# Side-chain requirements of a minibinder against an Actinomycetota deaminase

Target, a deaminase from Actinomycetota: MPFIRAWRYDVSQPVAHYSASYRAGDLLFVSGQLGLADGSLVEGVELQTAQALTNAQGVLMDHGLTLADVVKCTVFMTDIENFSTINSVYADAFGEHRPSRSAIAVKALPLGGLVEIEAIAHISSP

Starting minibinder, 66 residues: MEHLSEEEVEKYIENPDELKKLVDPHSFKQVERLIKQYKGAKNKALKRFLMKLLAQFIYKLIKRKQ

This is the structural model for those sequences.
Amino acid sequence: MPFIRAWRYDVSQPVAHYSASYRAGDLLFVSGQLGLADGSLVEGVELQTAQALTNAQGVLMDHGLTLADVVKCTVFMTDIENFSTINSVYADAFGEHRPSRSAIAVKALPLGGLVEIEAIAHISSP
Amino acid sequence: MEHLSEEEVEKYIENPDELKKLVDPHSFKQVERLIKQYKGAKNKALKRFLMKLLAQFIYKLIKRKQ
């Protein structure tokens, strides 16, 4: 049975079935981020989008990266009618950077989330 | 979680050279990118959350050098 739960980091326990991120060669895979702050979803799709992007940025920064290094995003939402709101916050966060993207409506997201954002980033070598 | 105050972050936003002296060059580049995002953000929630991220990240960087 997979463990789908709150983050727990250690080297000895099989509690979580996934990592916040995973490096494969020159790529960093960032697990889908929900709009969680302090263990709870923030209210509404606009705030959840802002929080999810900020959470993804935090994961990237632990690896020496920022959103500027993202090459692919996948945006999941539970209602396609939220797309324009999600897109507005997304565009604000990425600014002039335009990674490739998929955006898709799904039946449900974990914890009752309204939006989830996963990313793939490129780790440059000077 | 330990973090800088907003006033401390704003000081570094206004005077980045003060921070440049305290952290490694690669980490400083990350902070510069985050500051640029913060300054450019128009959405109020995004701007607020980026400030919180700045406060946490800069604190961690400064403590790491100590």

The site ran along a target helix bearing E46, L47, A50, T54, Q57 and M61, and included the following loop (G64 to T66) and the neighboring D92 and A93. The binder faced it with helices 3 and 4 and the loop between them. All structures were computed, and the effect of each change was inferred from the modelled interface rather than measured. Mutations refer to the binder, and each variant was compared with its parent, the best design up to that point.

## Helices 3 and 4

In the presence of L46V and F57V, predicted binding was greatly diminished. Binder L46 had packed against target A50, D92 and A93, and binder F57 against target M61. The variant could not be placed reliably. Valine may have been too short at either position or both.

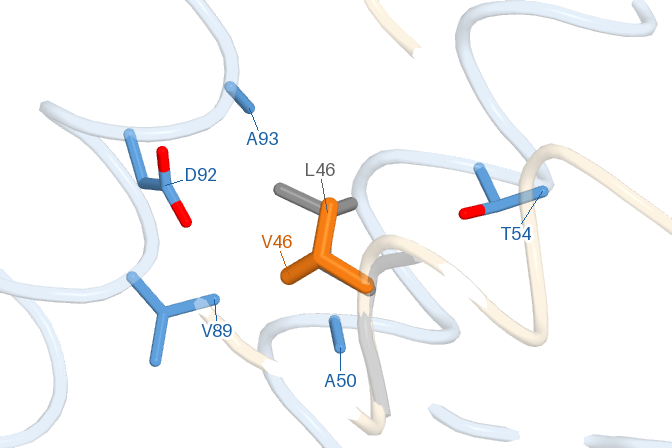
L46V near target A50, D92 and A93, with the variant laid onto the parent's pose (old side chain gray, new orange, target residues blue). These views use one predicted model apiece and draw its polar contacts as dashes; some don't hold up in repeat predictions, and the text doesn't count them.

Computed against the parent, Q30L was positive for binding. The glutamine in helix 3 had hydrogen-bonded to the backbone of target M61 and L65, whereas leucine packed against target G64 and L65. Binder H26 also lost a hydrogen bond, and binder L53 its contact with target M61. Nonpolar packing apparently suited this loop well enough to outweigh the losses, and Q30L was carried forward.

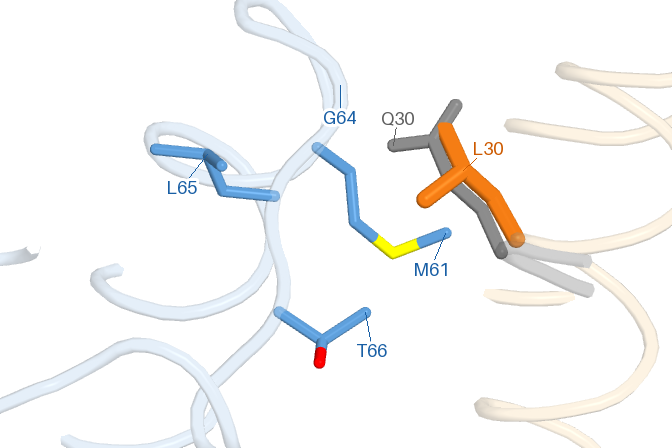
Q30L beside target M61, G64, L65 and T66.

Once Q37W, K42R and R48F were made, the binder was predicted to grip far more loosely than the parent. Tryptophan kept a hydrogen bond to the target A93 backbone but exchanged the one to target Q57 for packing. R42 retained its backbone bond to target D92, and F48 made no lasting contact. The salt bridge from binder K60 to target D62 disappeared. The bulky ring may have disturbed the fit, although its effect was not isolated.

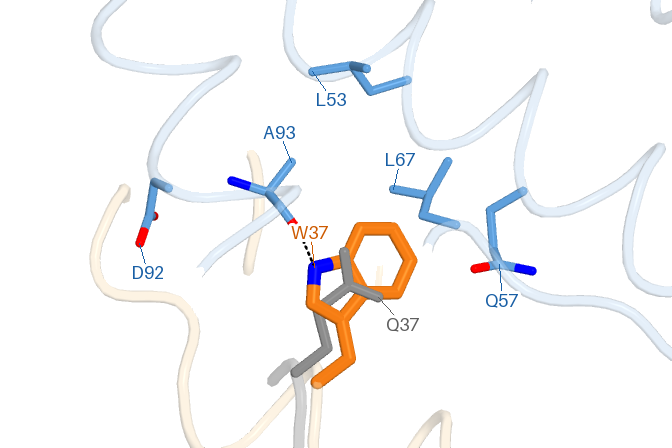
Q37W among target Q57, L67 and A93.

With L30D, L50E and L53F, modelled binding appeared much weaker, and no reliable pose emerged. Binder L30 had packed on the target loop and binder L53 on target T54, Q57 and G58, while binder L50 only grazed the surface. Two new carboxylates near an already acidic site, or crowding by the ring, could have been responsible.

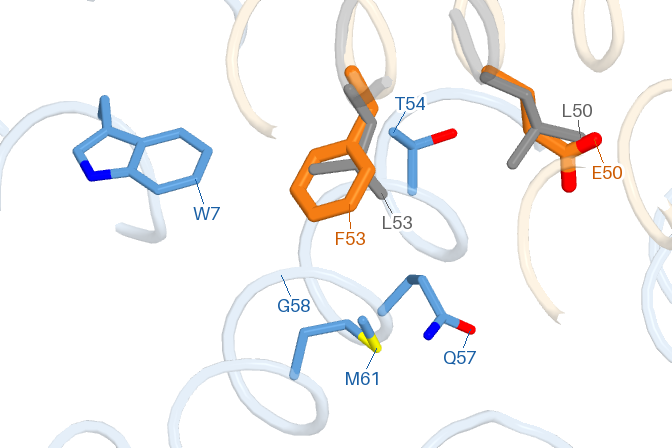
L53F and L50E with target T54, Q57, G58 and M61.

The computed outcome of Q37V, N43H and A45Y was negative for binding. H43 kept the asparagine's hydrogen bonds and added packing on target E46, V89 and D92, and Y45 reached target E46 as well as L47. Valine, however, could not form either of the hydrogen bonds made by binder Q37, and the salt bridge to target D62 was lost. The added packing may not have compensated for these polar contacts.

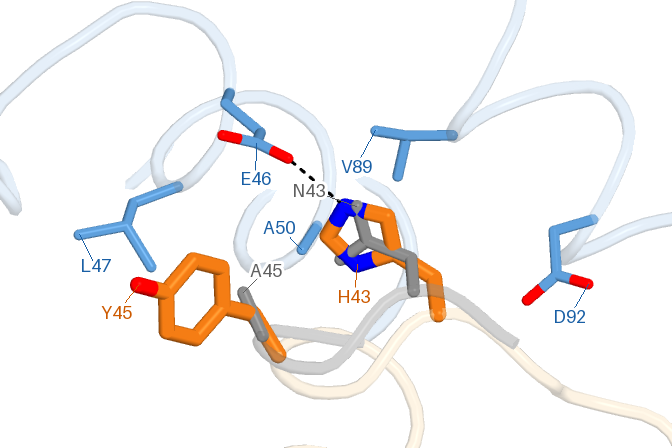
N43H and A45Y near target E46, L47, V89 and D92.

After R33S, L34V and A45I, a looser grip was predicted. Serine gave up the arginine's salt bridge to target D69 and most of its contact with target T66. V34 kept target M61 but no longer reached Q57, while I45 added target E46. Binder Q37 also lost its bond to the target A93 backbone. Shortening two neighbors may have weakened the support from helix 3.

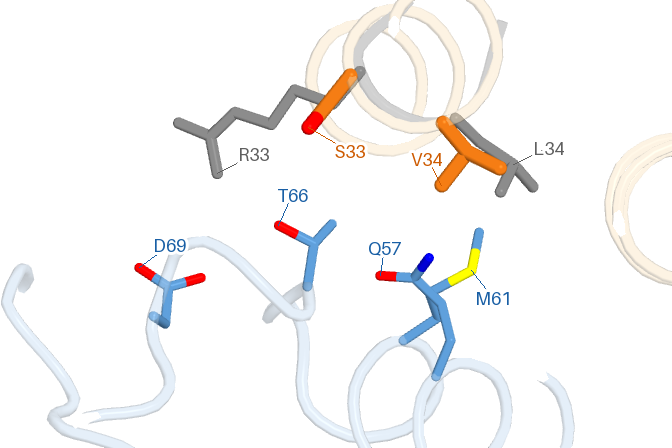
L34V and R33S facing target Q57, M61, T66 and D69.

In the presence of L50I and F57M, predicted binding fell sharply. Binder position 50 remained marginal to the interface, and methionine still packed on target M61 as phenylalanine had. The contacts did not explain the drop.

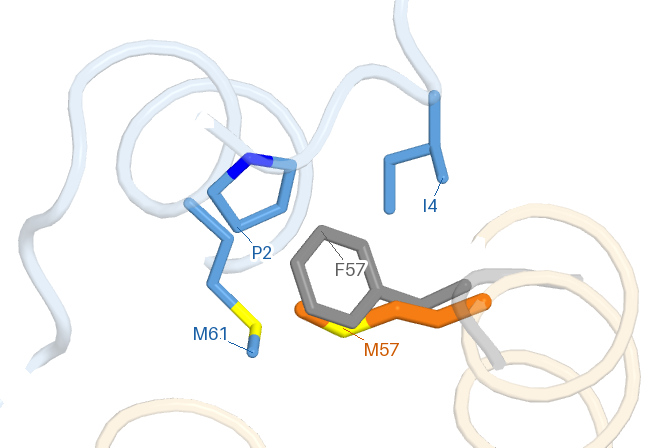
F57M near target P2, I4 and M61.

## The connecting loop and its flanking helices

Computed against the parent, L34V, N43S and L50I together favored binding, and all three were retained. Serine in the loop lost the hydrogen bond to target E46 but kept the backbone bond to target D92. V34 packed on target M61, and I50 stayed peripheral. Elsewhere, binder L30 gained target T66 and binder L53 regained target M61, suggesting a better-seated helix pair. No single mutation could be credited, but L34V and L50I were evidently tolerable here, which cast suspicion on their partners in the two preceding variants.

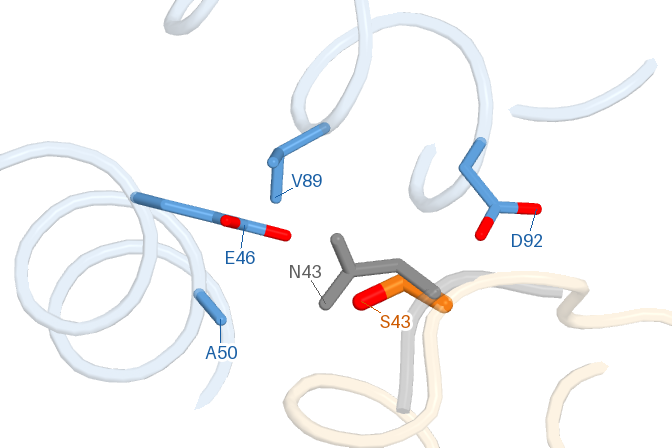
N43S near target E46, V89 and D92.

Once F49A and A55G were made, the binder was expected to grip more tightly, and this variant became the parent. The phenylalanine in helix 4 had touched target L47, A50, Q51 and T54, whereas alanine touched only T54. Binder position 55 had no sustained contact before or after. A salt bridge appeared between binder K52 and target D38. Removing the ring may have let the helix settle more favorably, though the mutations were not tested separately.

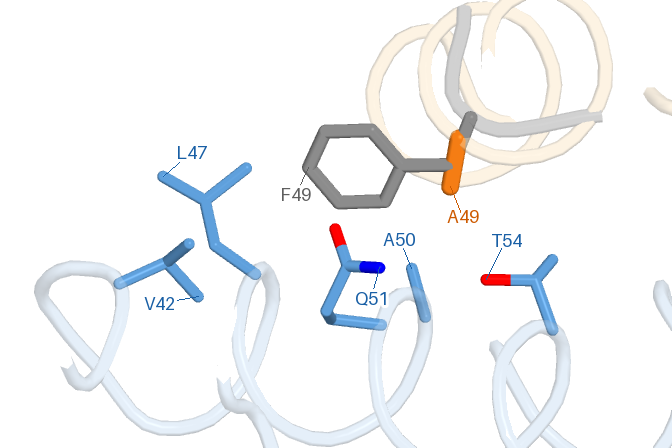
F49A opposite target L47, A50, Q51 and T54.

With K36D, A45V and I58M, predicted binding appeared unaffected, and the parent was kept. Binder positions 36 and 58 stayed out of the interface. V45 added target E46 to the alanine's contact with target L47, without evident benefit.

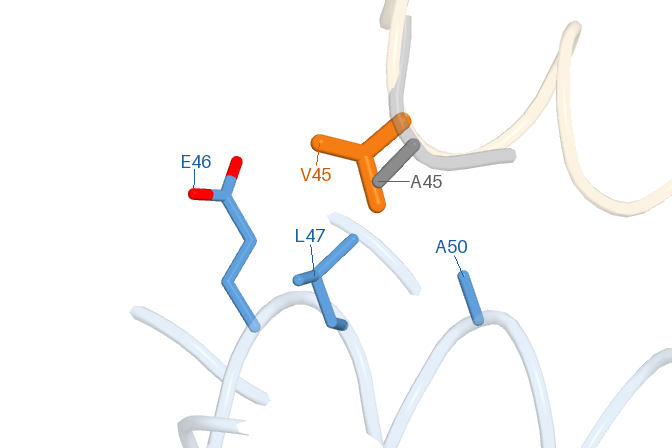
A45V beside target E46 and L47.

The computed effect of A41P was unfavorable for binding. Both residues only brushed target D92, but the neighboring contacts were rearranged. Binder K42 lost the hydrogen bond from its own backbone to D92, while K42 and S43 formed other bonds to that residue. Proline restricts backbone geometry and probably altered the loop's fit.

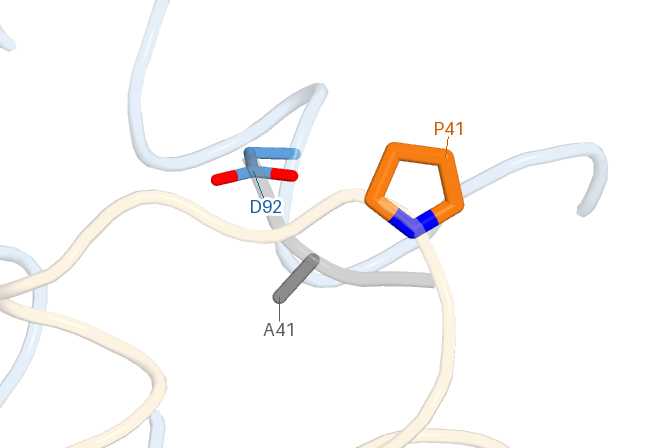
A41P near target D92.

## Nonpolar contacts and peripheral positions

After M1V, V34D and L46M, the predicted grip was far looser, and the binder had no dependable placement. Binder M1 had lain outside the interface. V34D put a charge where valine had packed on target M61, and L46M introduced a more flexible chain where leucine had met target A50 and A93. Either could have been disruptive.

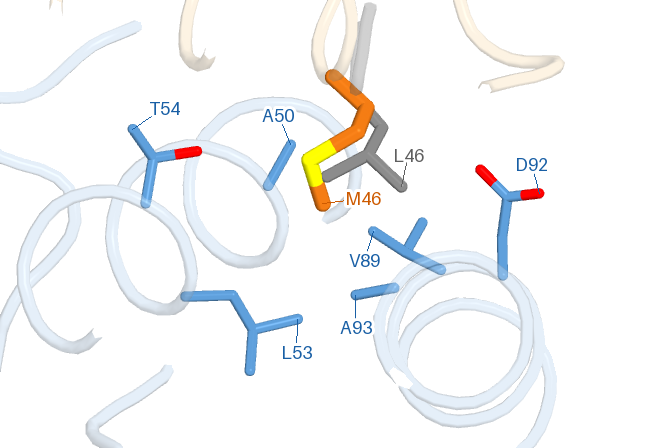
L46M with target A50, T54, D92 and A93.

In the presence of L30F, modelled binding was markedly diminished. Leucine by now contacted target M61, G64, L65 and T66, but phenylalanine reached only G64. A new hydrogen bond from binder R33 to target T66 did not compensate. Together with Q30L, this suggested that the loop favored leucine's size and shape, beyond hydrophobicity alone.

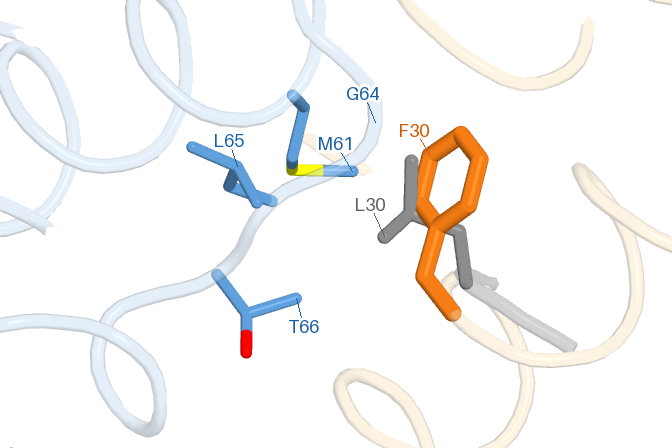
L30F beside target M61, G64, L65 and T66.

Computed against the parent, S5P was neutral for binding and was not adopted. Neither residue at this N-terminal loop position engaged the target.

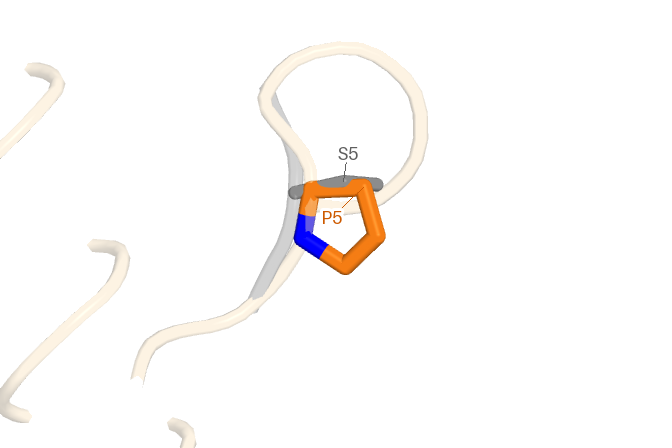
S5P, with no target residue close enough to be drawn.

Once V31I was made, the binder was predicted to grip about as tightly as the parent, which was kept. Neither side chain at this helix 3 position made steady target contact, and the loss of packing between binder L30 and target T66 had little apparent cost.

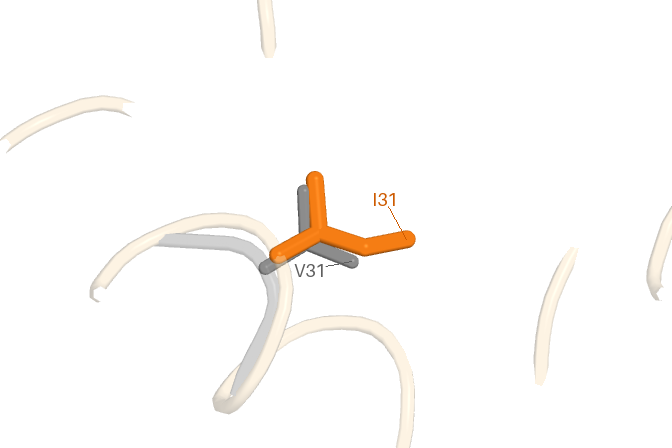
V31I, with no target residue within drawing range.

With L46A, predicted binding appeared greatly reduced. Alanine scarcely reached target A50 and D92 and lost A93, and binder Q37 lost its hydrogen bond to the A93 backbone. This single mutation supported a role for L46 as a nonpolar anchor, consistent with the poor predictions for the variants containing L46V or L46M.

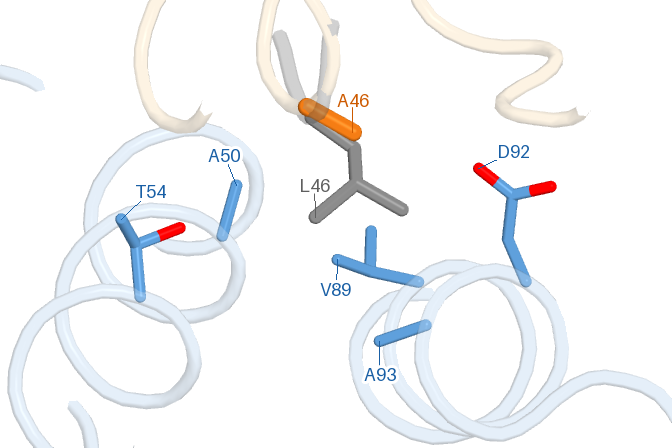
L46A facing target A50, D92 and A93.

The computed outcome of L53R was a loss of binding strength. Arginine hydrogen-bonded to target N55 and the T54 backbone and touched G58, but gave up the leucine's packing on target Q57 and M61. Covering the nonpolar methionine was probably worth more than the new polar contacts.

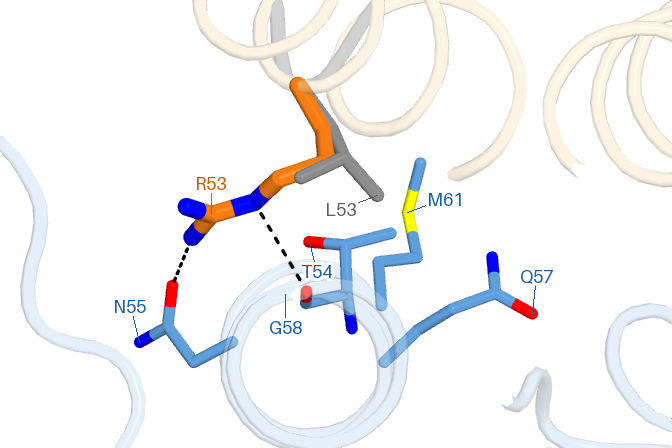
L53R among target T54, N55, Q57, G58 and M61.

After N15K and R33K, the expected grip was essentially unchanged, and the parent stood. Binder position 15 made no lasting contact. Lysine at 33 kept the packing on target T66 but lost the salt bridge to target D69, suggesting that this ion pair was dispensable when a long side chain remained.

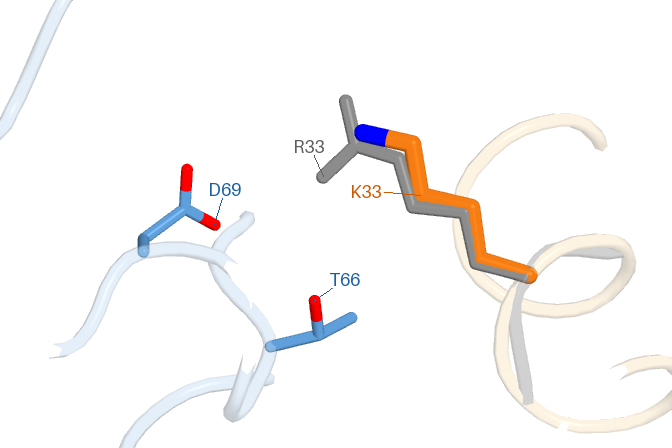
R33K near target T66 and D69.

## The interface as a whole

The best design carried Q30L, L34V, N43S, F49A, L50I and A55G. It had a confidently modelled interface and was predicted to bind far better than the starting design.

Final sequence: MEHLSEEEVEKYIENPDELKKLVDPHSFKLVERVIKQYKGAKSKALKRAIMKLLGQFIYKLIKRKQ

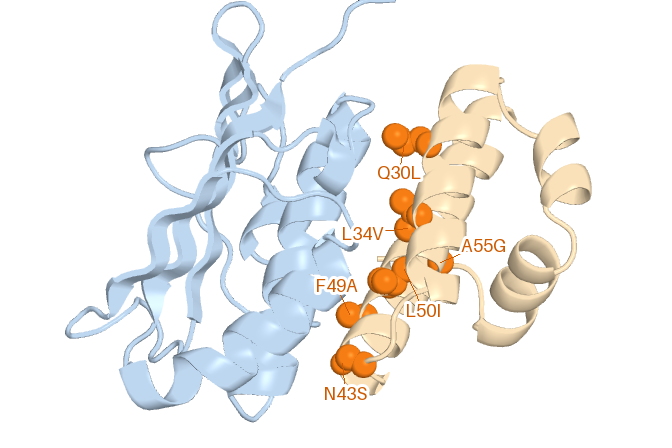
The final complex, with the target pale blue, the binder pale orange and side chains that differ from the start as orange spheres.

The predictions favored two nonpolar contact regions. Binder L46 covered target A50 and A93, while binder L30, V34, L53 and F57 gathered around target M61. Single mutations supported leucine at 30, 46 and 53. Evidence for phenylalanine at 57, a small nonpolar residue at 34 and alanine at 49 came only from combined changes.

Around these regions, the favored design kept hydrogen bonds from binder Q37 to target Q57 and A93, and from the backbone of binder K42 and S43 to target D92. Binder K52 and K60 paired with target D38 and D62, and either arginine or lysine served at binder position 33.

The predictions disfavored an aromatic ring at binder position 30, truncation at 46, arginine at 53 and proline at 41. Less directly, they argued against replacing Q37 or placing acidic residues at 30 or 34. Additional contacts did not by themselves improve predicted binding, and the fit of the nonpolar side chains appeared to matter more.